The target is a guanylate kinase-like domain-containing protein from Candidatus Giovannonibacteria.

Target sequence: MALIVLSGPSGVGKNTIINEVLKKIPEIKSSRSLTTRKARPNDVPRKYTHVDKKEFQEHIKNGDLLEWAEYNDNLYGTLKPDLNENSLFEIEVKGAAQIKALYPEAHLLLILPPGNTIEEKINVLRERLQKRAVDENETIEKRLAEAKEEISQGTQQSEKIFINDNLDMAIAEIVESIQSLLQKEGARRK

Starting minibinder sequence: SIMKELIRLIESWGYTNLEAVDDPEVKYVTAVSPKGNTVRFKPGQPNYTLPMAELFLKRFEEEQ

This is the structural model for those sequences.
């Protein structure tokens, strides 16, 4: 079974791409983080599975979590991949590196904006974040500073890099690459 | 040690009121964020790493 880890800087369009990948490849299961915090109307879709404390404690007891912590009397945890299924992890590049260290068979994929230099890529991300948010420039610049590290580390560690310049083409390329990995992993098990 | 490095990491994010317990049976660090939110990390978990602790700090920043 294939373990796919997908990273990309804020503003690259990762959530849209992941949603389309999951629609087009129904045999892949998305892996999510768990929290006991109650869901809110404005939560980012797909970020957390919201459970009560009893259910979270069962996950701890069963050893289902890679790691967990507390924040304001709520529990937050990262589910282990189910190695009996094809899994898609969405996680930042530092987390992707840790998944790869724990699961050497993991496939690290990276989505980047177009541009020949880091500064060109950052400018593309700035424009996209500004169009999406009418919000504060300080928040956008904080995300862009984080994006520089995501691009640098992601490029060094990722097995394959995809450029999201045209969304439909990026989705098609990513879907094709993932389907190829699923076939390779299926053949190795047979 | 991972406990000392975890404390430095949490402090570098501006957290205060750090309390650490480093017993063979119980290991944790608690702290308070600049906005007054509390965290508790348990570095005694299997395969605990500083990069994963930093990911929780980033996620908790988003929760504030």
């Amino acid at each position: 079974m294939a373990l796919i880890v997908l990273s990309g800087p804020s503003g690259v369009g990762k959530n849209t791409i992941i949603n389309e990948v999951l629609k087009k490849i129904p045999e892949i299961k998305s892996s999510r983080s768990l929290t006991t915090r109650k869901a809110r109307p404005n939560d980012v879709p797909r970020k957390y599975t919201h459970v009560d404390k009893k259910e979270f404690q069962e996950h701890i007891k069963n050893g289902d979590l890679l790691e967990w912590a507390e924040y304001n009397d709520n529990l937050y945890g990262t589910l282990k991949p189910d190695l009996n299924e094809n899994s898609l992890f969405e996680i930042e590049v530092k987390g992707a590196a840790q998944i790869k260290a724990l699961y050497p068979e993991a496939h690290l994929l990276l989505i980047l904006p177009p541009g020949n230099t880091i500064e060109e890529k950052i400018n593309v991300l700035r424009e996209r974040l500004q169009k999406r948010a009418v919000d504060e420039n300080e928040t956008i610049e904080k995300r862009l500073a984080e994006a520089k590290e995501e691009i640098s580390q992601g490029t060094q560690q990722s097995e394959k890099i995809f450029i999201n310049d045209n969304l439909d083409m990026a989705i098609a390329e990513i879907v094709e690459s993932i389907q190829s990995l699923l076939q390779k992993e299926g053949a190795r098990r047979k | 040690s991972i406990m000392k490095e975890l404390i430095r990491l949490i402090e570098s994010w501006g957290y205060t009121n750090l309390e650490a317990v480093d017993d063979p049976e119980v290991k944790y660090v608690t702290a308070v964020s600049p906005k007054g939110n509390t965290v508790r990390f348990k570095p005694g978990q299997p395969n605990y790493t500083l990069p994963m602790a930093e990911l929780f700090l980033k996620r908790f920043e988003e929760e504030q």

All structures and binding effects described here are computed predictions, and none has been measured.

## Variant 1: E63D

E63D, in the binder's second helix, decreases predicted affinity. Glu63 forms salt bridges with target Arg37 and Arg40 and lies against Tyr71 and Tyr76. Aspartate, one methylene shorter, keeps the Arg37 bridge but loses the other, along with the aromatic packing, and sits near the like charge of target Asp43. Reach seems to matter as well as charge. The starting sequence remains the working design.

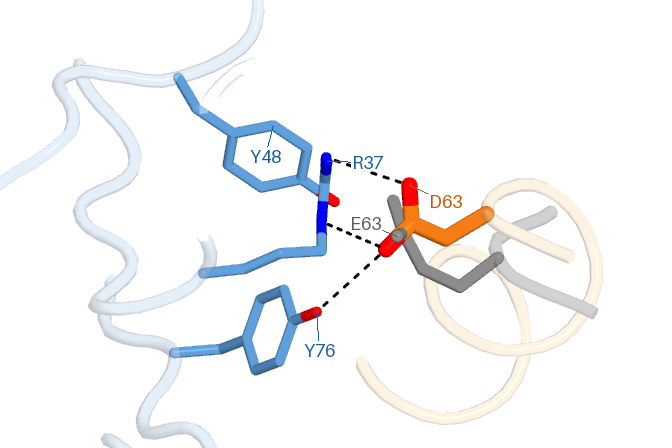
E63D near target Arg37, Tyr48 and Tyr76, with the old binder laid onto the new pose, the old side chain gray, the new one orange and target residues blue. In every panel, a dashed line is a polar contact in that particular model; only those that persist from model to model count as bonds in the text.

## Variant 2: Y48F

Y48F, in the binder loop before helix 2, is predicted to be beneficial. Either ring rests against target Glu67, and the only other change is that binder Gln45 loses its packing there. The hydroxyl appears dispensable, though the contacts do not explain the gain. Phe48 enters the working design.

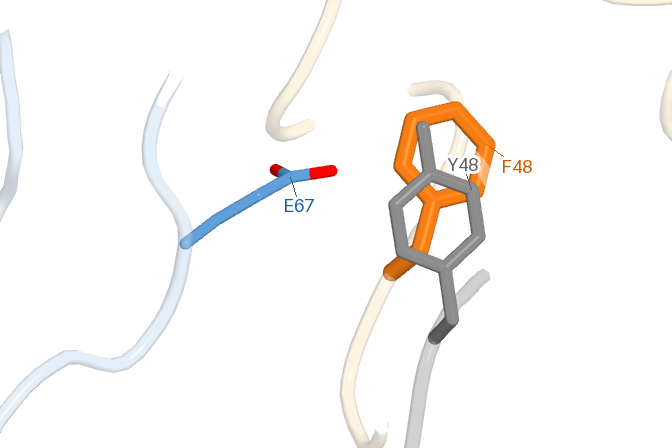
Y48F beside target Glu67.

## Variant 3: F48T+A53I

F48T+A53I ranks far lower than the working design. Binder Phe48 lay against target Glu67, which Ala53 in helix 2 only grazed. The variant cannot be placed reliably on the target. Removing the loop's ring or crowding the helix with a branched side chain could each be responsible.

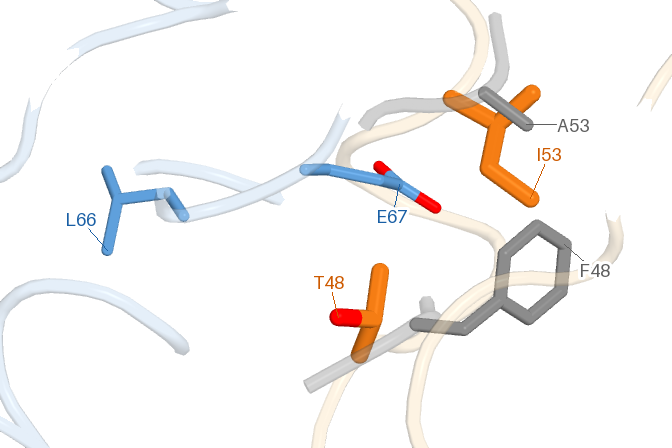
F48T+A53I laid onto the earlier design's pose, with target Leu66 and Glu67.

## Variant 4: T49S+M52F

Predicted affinity increases with T49S+M52F. In the loop, serine preserves threonine's contact with target Gln98. In helix 2, Met52 touched target Glu67 and Ile91, whereas Phe52 lies against Glu67 and Gln98. A rigid ring may cover this surface better, but neither substitution is tested alone. Both are carried forward, although binder Phe48 loses its contact with target Glu67 and binder Arg59 its hydrogen bond to target Ser33.

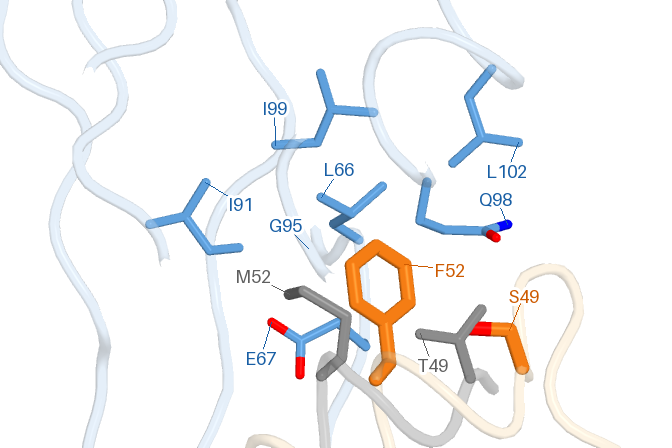
T49S+M52F among target residues including Glu67, Ile91, Gly95 and Gln98.

## Variant 5: P46A

The loop substitution P46A gives a predicted loss. Pro46 only brushes target Trp68, and alanine makes no lasting contact. Binder Gln45 and Arg59 gain hydrogen bonds, while Ser49 loses its packing against target Gln98. Proline probably contributes by restricting the loop's backbone, and it is retained.

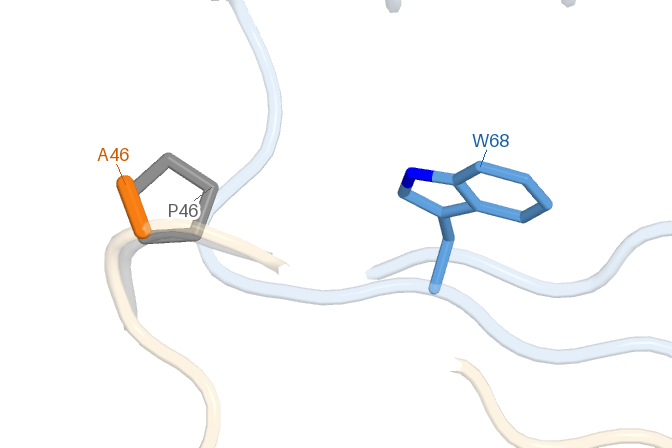
P46A next to target Trp68.

## Variant 6: Q45R+E61D

Q45R+E61D is predicted to be strongly deleterious. In the loop, Arg45 keeps glutamine's contacts with target Trp68 and adds a salt bridge to Glu67. In helix 2, shortening Glu61 removes its bridge to target Lys142. Binder Lys58 also loses its bridge to target Glu92, and binder Glu63 its hydrogen bond to target Tyr76. The losses along the helix may outweigh the new ion pair, though either substitution could be at fault.

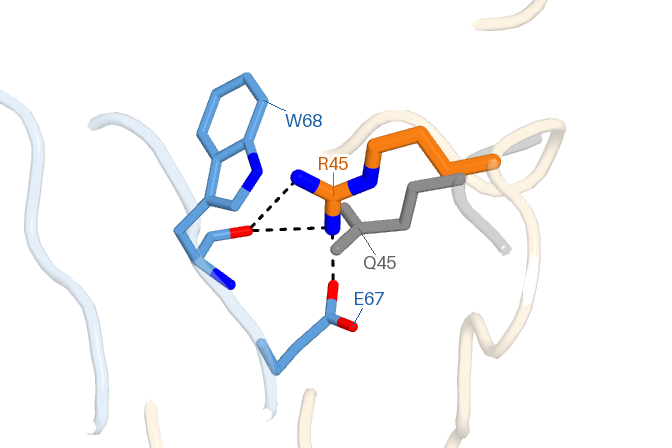
Q45R with target Glu67 and Trp68, the old binder laid onto the new pose.

## Variant 7: R40K+P46L

R40K+P46L ranks much worse. Binder Arg40, on strand 3, holds target Glu70 through backbone pairing, packing and a salt bridge; lysine keeps only the backbone pairing. Leu46 lacks even proline's light touch on target Trp68. The binder shifts, gaining backbone hydrogen bonds to target Leu66 and Trp68 while its Asn37 and Thr38 lose bonds to target Asn72. Conserving the charge does not conserve the interaction here, although the altered loop may also drive the shift.

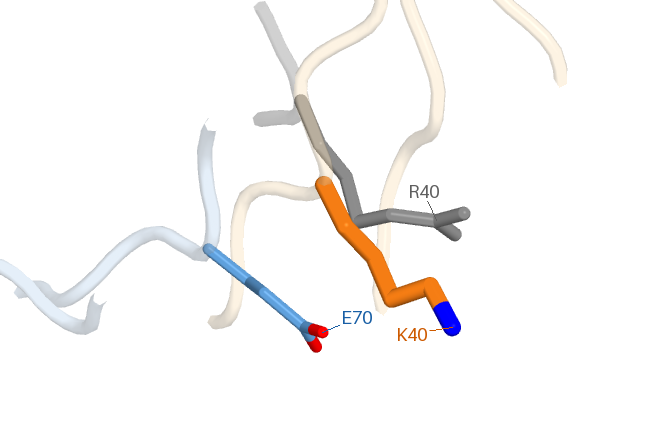
R40K opposite target Glu70.

## Variant 8: R40I+Q45F

A large predicted loss follows R40I+Q45F. Binder Arg40 paired with target Glu70, and binder Gln45 hydrogen-bonded to the backbone of target Trp68. No dependable binding geometry emerges for the variant. Neither hydrophobic side chain can supply those polar interactions, which is a plausible cause.

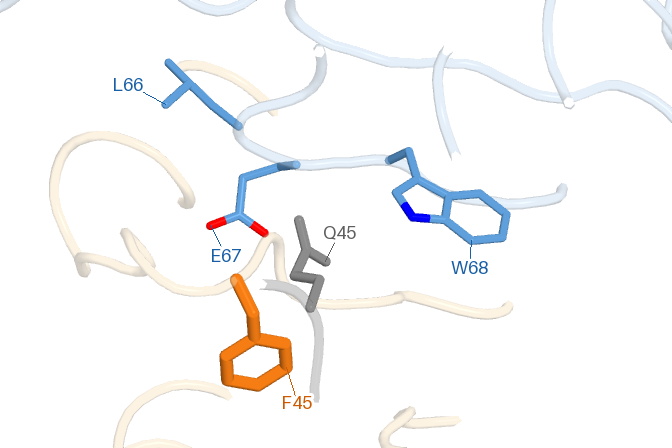
Q45F near target Leu66, Glu67 and Trp68.

## Variant 9: N47Y

With N47Y in the loop, predicted affinity decreases. Asn47 skims the target, whereas tyrosine settles against its Leu66, Lys80 and Leu102. Binder Arg59 gains polar contacts with target Glu67 and Thr78, while binder Ser49 comes away from target Gln98. The contacts do not readily explain the result, a reminder that touching more of the target need not improve a design.

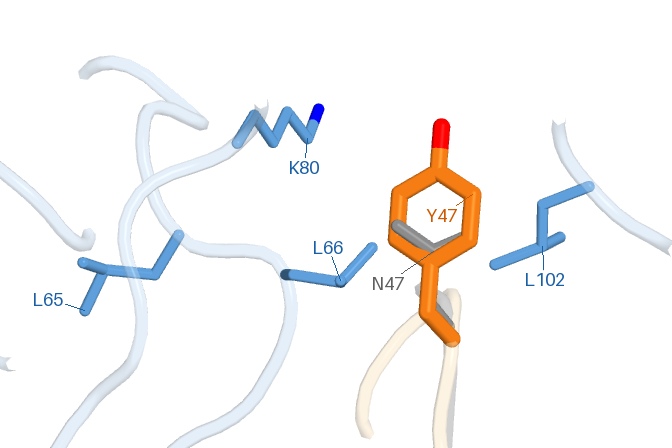
N47Y among target Leu65, Leu66, Lys80 and Leu102.

## Variant 10: V39S+F52Y

V39S+F52Y ranks far lower. Val39 on strand 3 had only marginal contact with target Glu70 and Tyr71, while binder Phe52 rested on target Glu67 and Gln98. The new complex is too uncertain to read contacts from. Serine may weaken the strand, since valine favors that conformation, or the tyrosine hydroxyl may be costly to bury.

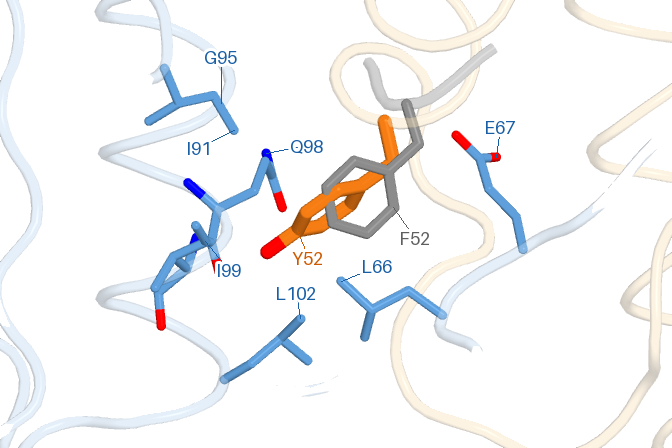
F52Y with surrounding target residues, including Glu67, Ile91, Gly95 and Gln98.

## Variant 11: F56W

F56W, in helix 2, sharply decreases predicted affinity. Phe56 sits against target Glu67, Trp68, Ala69 and Tyr76. The indole adds a hydrogen bond to Glu67 but keeps only the packing with Trp68 and Ala69. Binder Gln45 also lets go of target Trp68, and binder Arg40 stops lying against target Glu70. In this setting, the larger ring seems to unsettle the neighboring loop and strand.

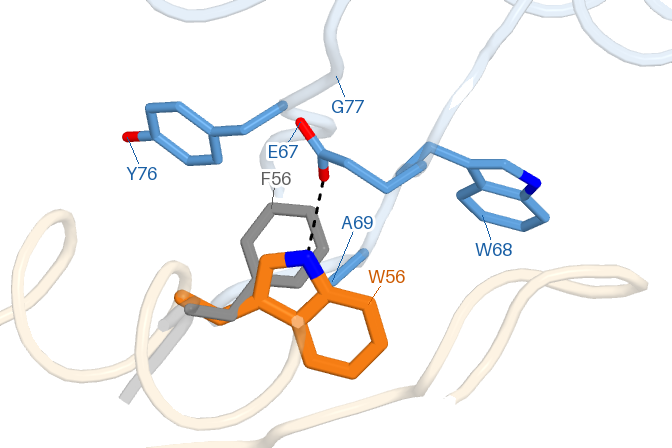
F56W with target Glu67, Trp68, Ala69, Tyr76 and Gly77.

## Variant 12: L55D

L55D, also in helix 2, is predicted to be highly deleterious. Leu55 nestles against target Ile91 and Glu92. Aspartate retains the Ile91 contact and finds a salt bridge with target Arg32. As in variant 7, backbone bonds form to target Leu66 and Trp68 while contacts with Asn72 are lost. A charge in place of this hydrophobic side chain apparently disturbs how the binder is seated.

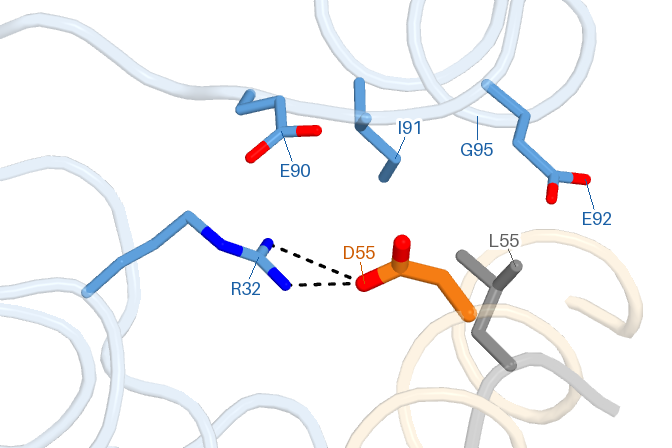
L55D among target Arg32, Glu90, Ile91, Glu92 and Gly95.

## Variant 13: K58Y

K58Y brings a large predicted loss. From helix 2, Lys58 bridges target Glu92 and Glu146, and with tyrosine the binder has no well-defined placement. A bulky neutral ring is probably a poor partner for this pair of carboxylates.

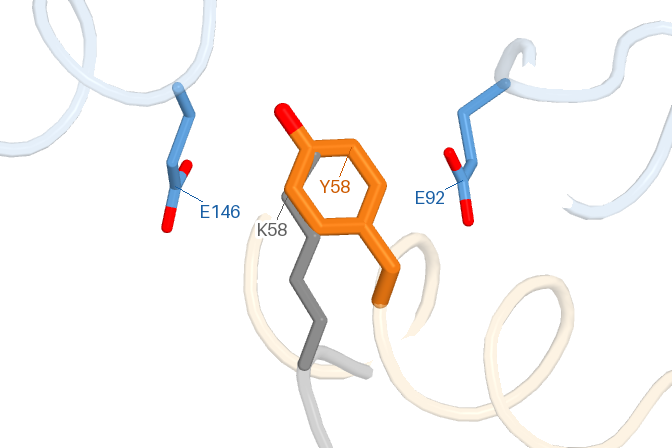
K58Y near target Glu92 and Glu146.

## Variant 14: N47E+F56A

N47E+F56A ranks much worse. In the loop, Glu47 makes firmer contact with target Leu66 than asparagine did. Ala56, however, scarcely reaches target Glu67 and gives up the ring's contacts with Trp68, Ala69 and Tyr76. Binder Arg59 picks up target Glu67 and Tyr76 instead. Emptying a central aromatic site is the likelier cause, though the substitutions are not separated.

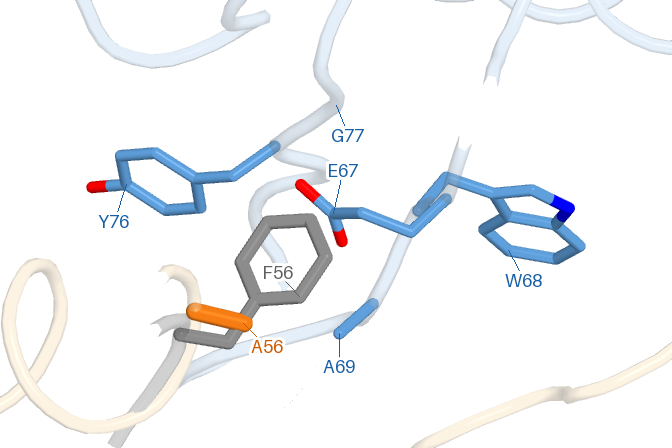
F56A facing target Glu67, Trp68, Ala69, Tyr76 and Gly77.

## Variant 15: K42Y+F56W

K42Y+F56W yields a predicted gain, and both substitutions join the working design. Lys42, just after strand 3, had no stable target contact; tyrosine lies against target Trp68 and Glu70 and hydrogen-bonds to the latter. Trp56 again bonds to target Glu67, but now contacts target Tyr48, Ala69, Tyr76 and Gly77 too. The gain comes despite the loss of binder Lys58's salt bridges.

Only K42Y distinguishes this design from variant 11, so Tyr42 accounts for the reversal, perhaps by securing the loop so the indole can seat properly. Without K42Y alone, we cannot tell whether tryptophan itself improves on phenylalanine.

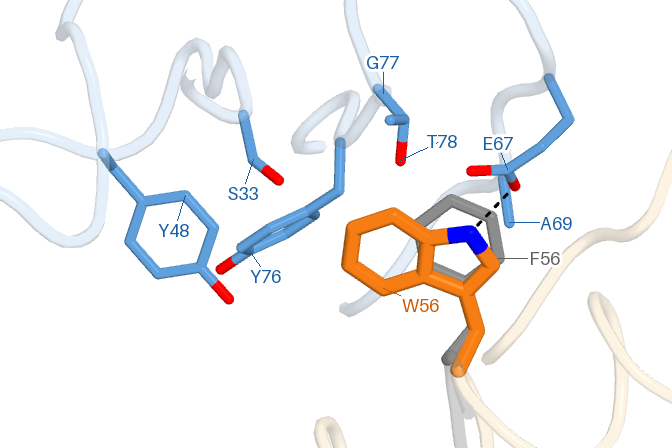
F56W with target Ser33, Tyr48, Glu67, Ala69, Tyr76, Gly77 and Thr78.

## Variant 16: N37R+F52R

Predicted affinity decreases steeply with N37R+F52R. On strand 3, arginine still touches target Tyr71 and Asn72 but lacks Asn37's hydrogen bonds to them, and binder Thr38 loses a bond to Asn72. In helix 2, Arg52 gains a salt bridge to target Glu67 and a hydrogen bond to Thr78, giving up the ring's packing against Gly95 and Gln98. The new polar contacts seem not to repay those losses, and neither substitution is kept.

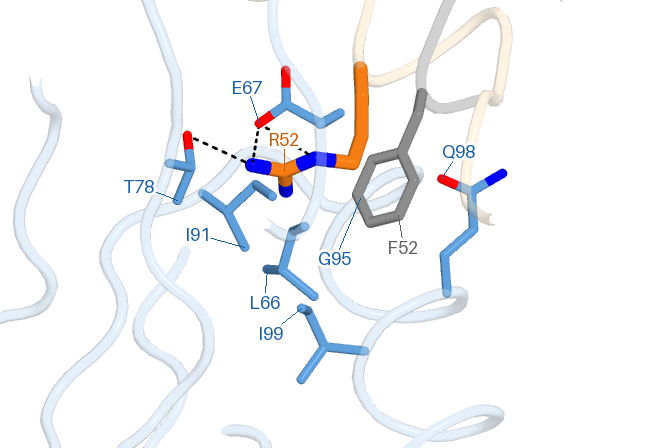
F52R among target residues including Glu67, Thr78, Gly95 and Gln98.

## The final design

The best design carries K42Y+Y48F+T49S+M52F+F56W. It ranks far higher than the start, and its interface is predicted with confidence.

Final sequence: SIMKELIRLIESWGYTNLEAVDDPEVKYVTAVSPKGNTVRFYPGQPNFSLPFAELWLKRFEEEQ

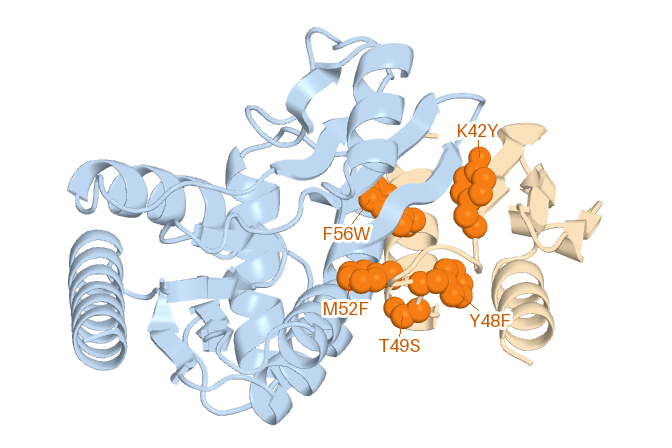
The whole final complex, with the target pale blue, the binder pale orange and side chains that differ from the start as orange spheres.

## What this target wants from a binder

The predictions favor a binder strand that pairs, through the backbones of Thr38 and Arg40, with target Asn72 and Glu70. Around it they favor a short hydrogen-bonding amide at binder position 37, arginine at 40, tyrosine at 42 against target Trp68 and Glu70, and glutamine at 45 reaching the Trp68 backbone. The rest of the loop does best with Pro46, Asn47 and Phe48.

On helix 2, the favored face is hydrophobic: Phe52 against target Glu67, Gly95 and Gln98, Leu55 against target Ile91, and aromatic rings at 56 and 60 over target Ala69 and Tyr76. Tryptophan at 56 fares well only alongside Tyr42, and Phe60 is never varied. At the rim, the models favor glutamate's reach, from binder Glu63 to target Arg37 and Arg40, and possibly from binder Glu61 to target Lys142.

The predictions argue against aspartate at 55 or 63 and tyrosine at 47 or 58. On the weaker evidence of paired substitutions, they also disfavor replacing binder Arg40, making position 52 polar or shrinking position 56. A new salt bridge is little reason to accept a substitution that costs hydrophobic packing or the strand's hold on target Asn72.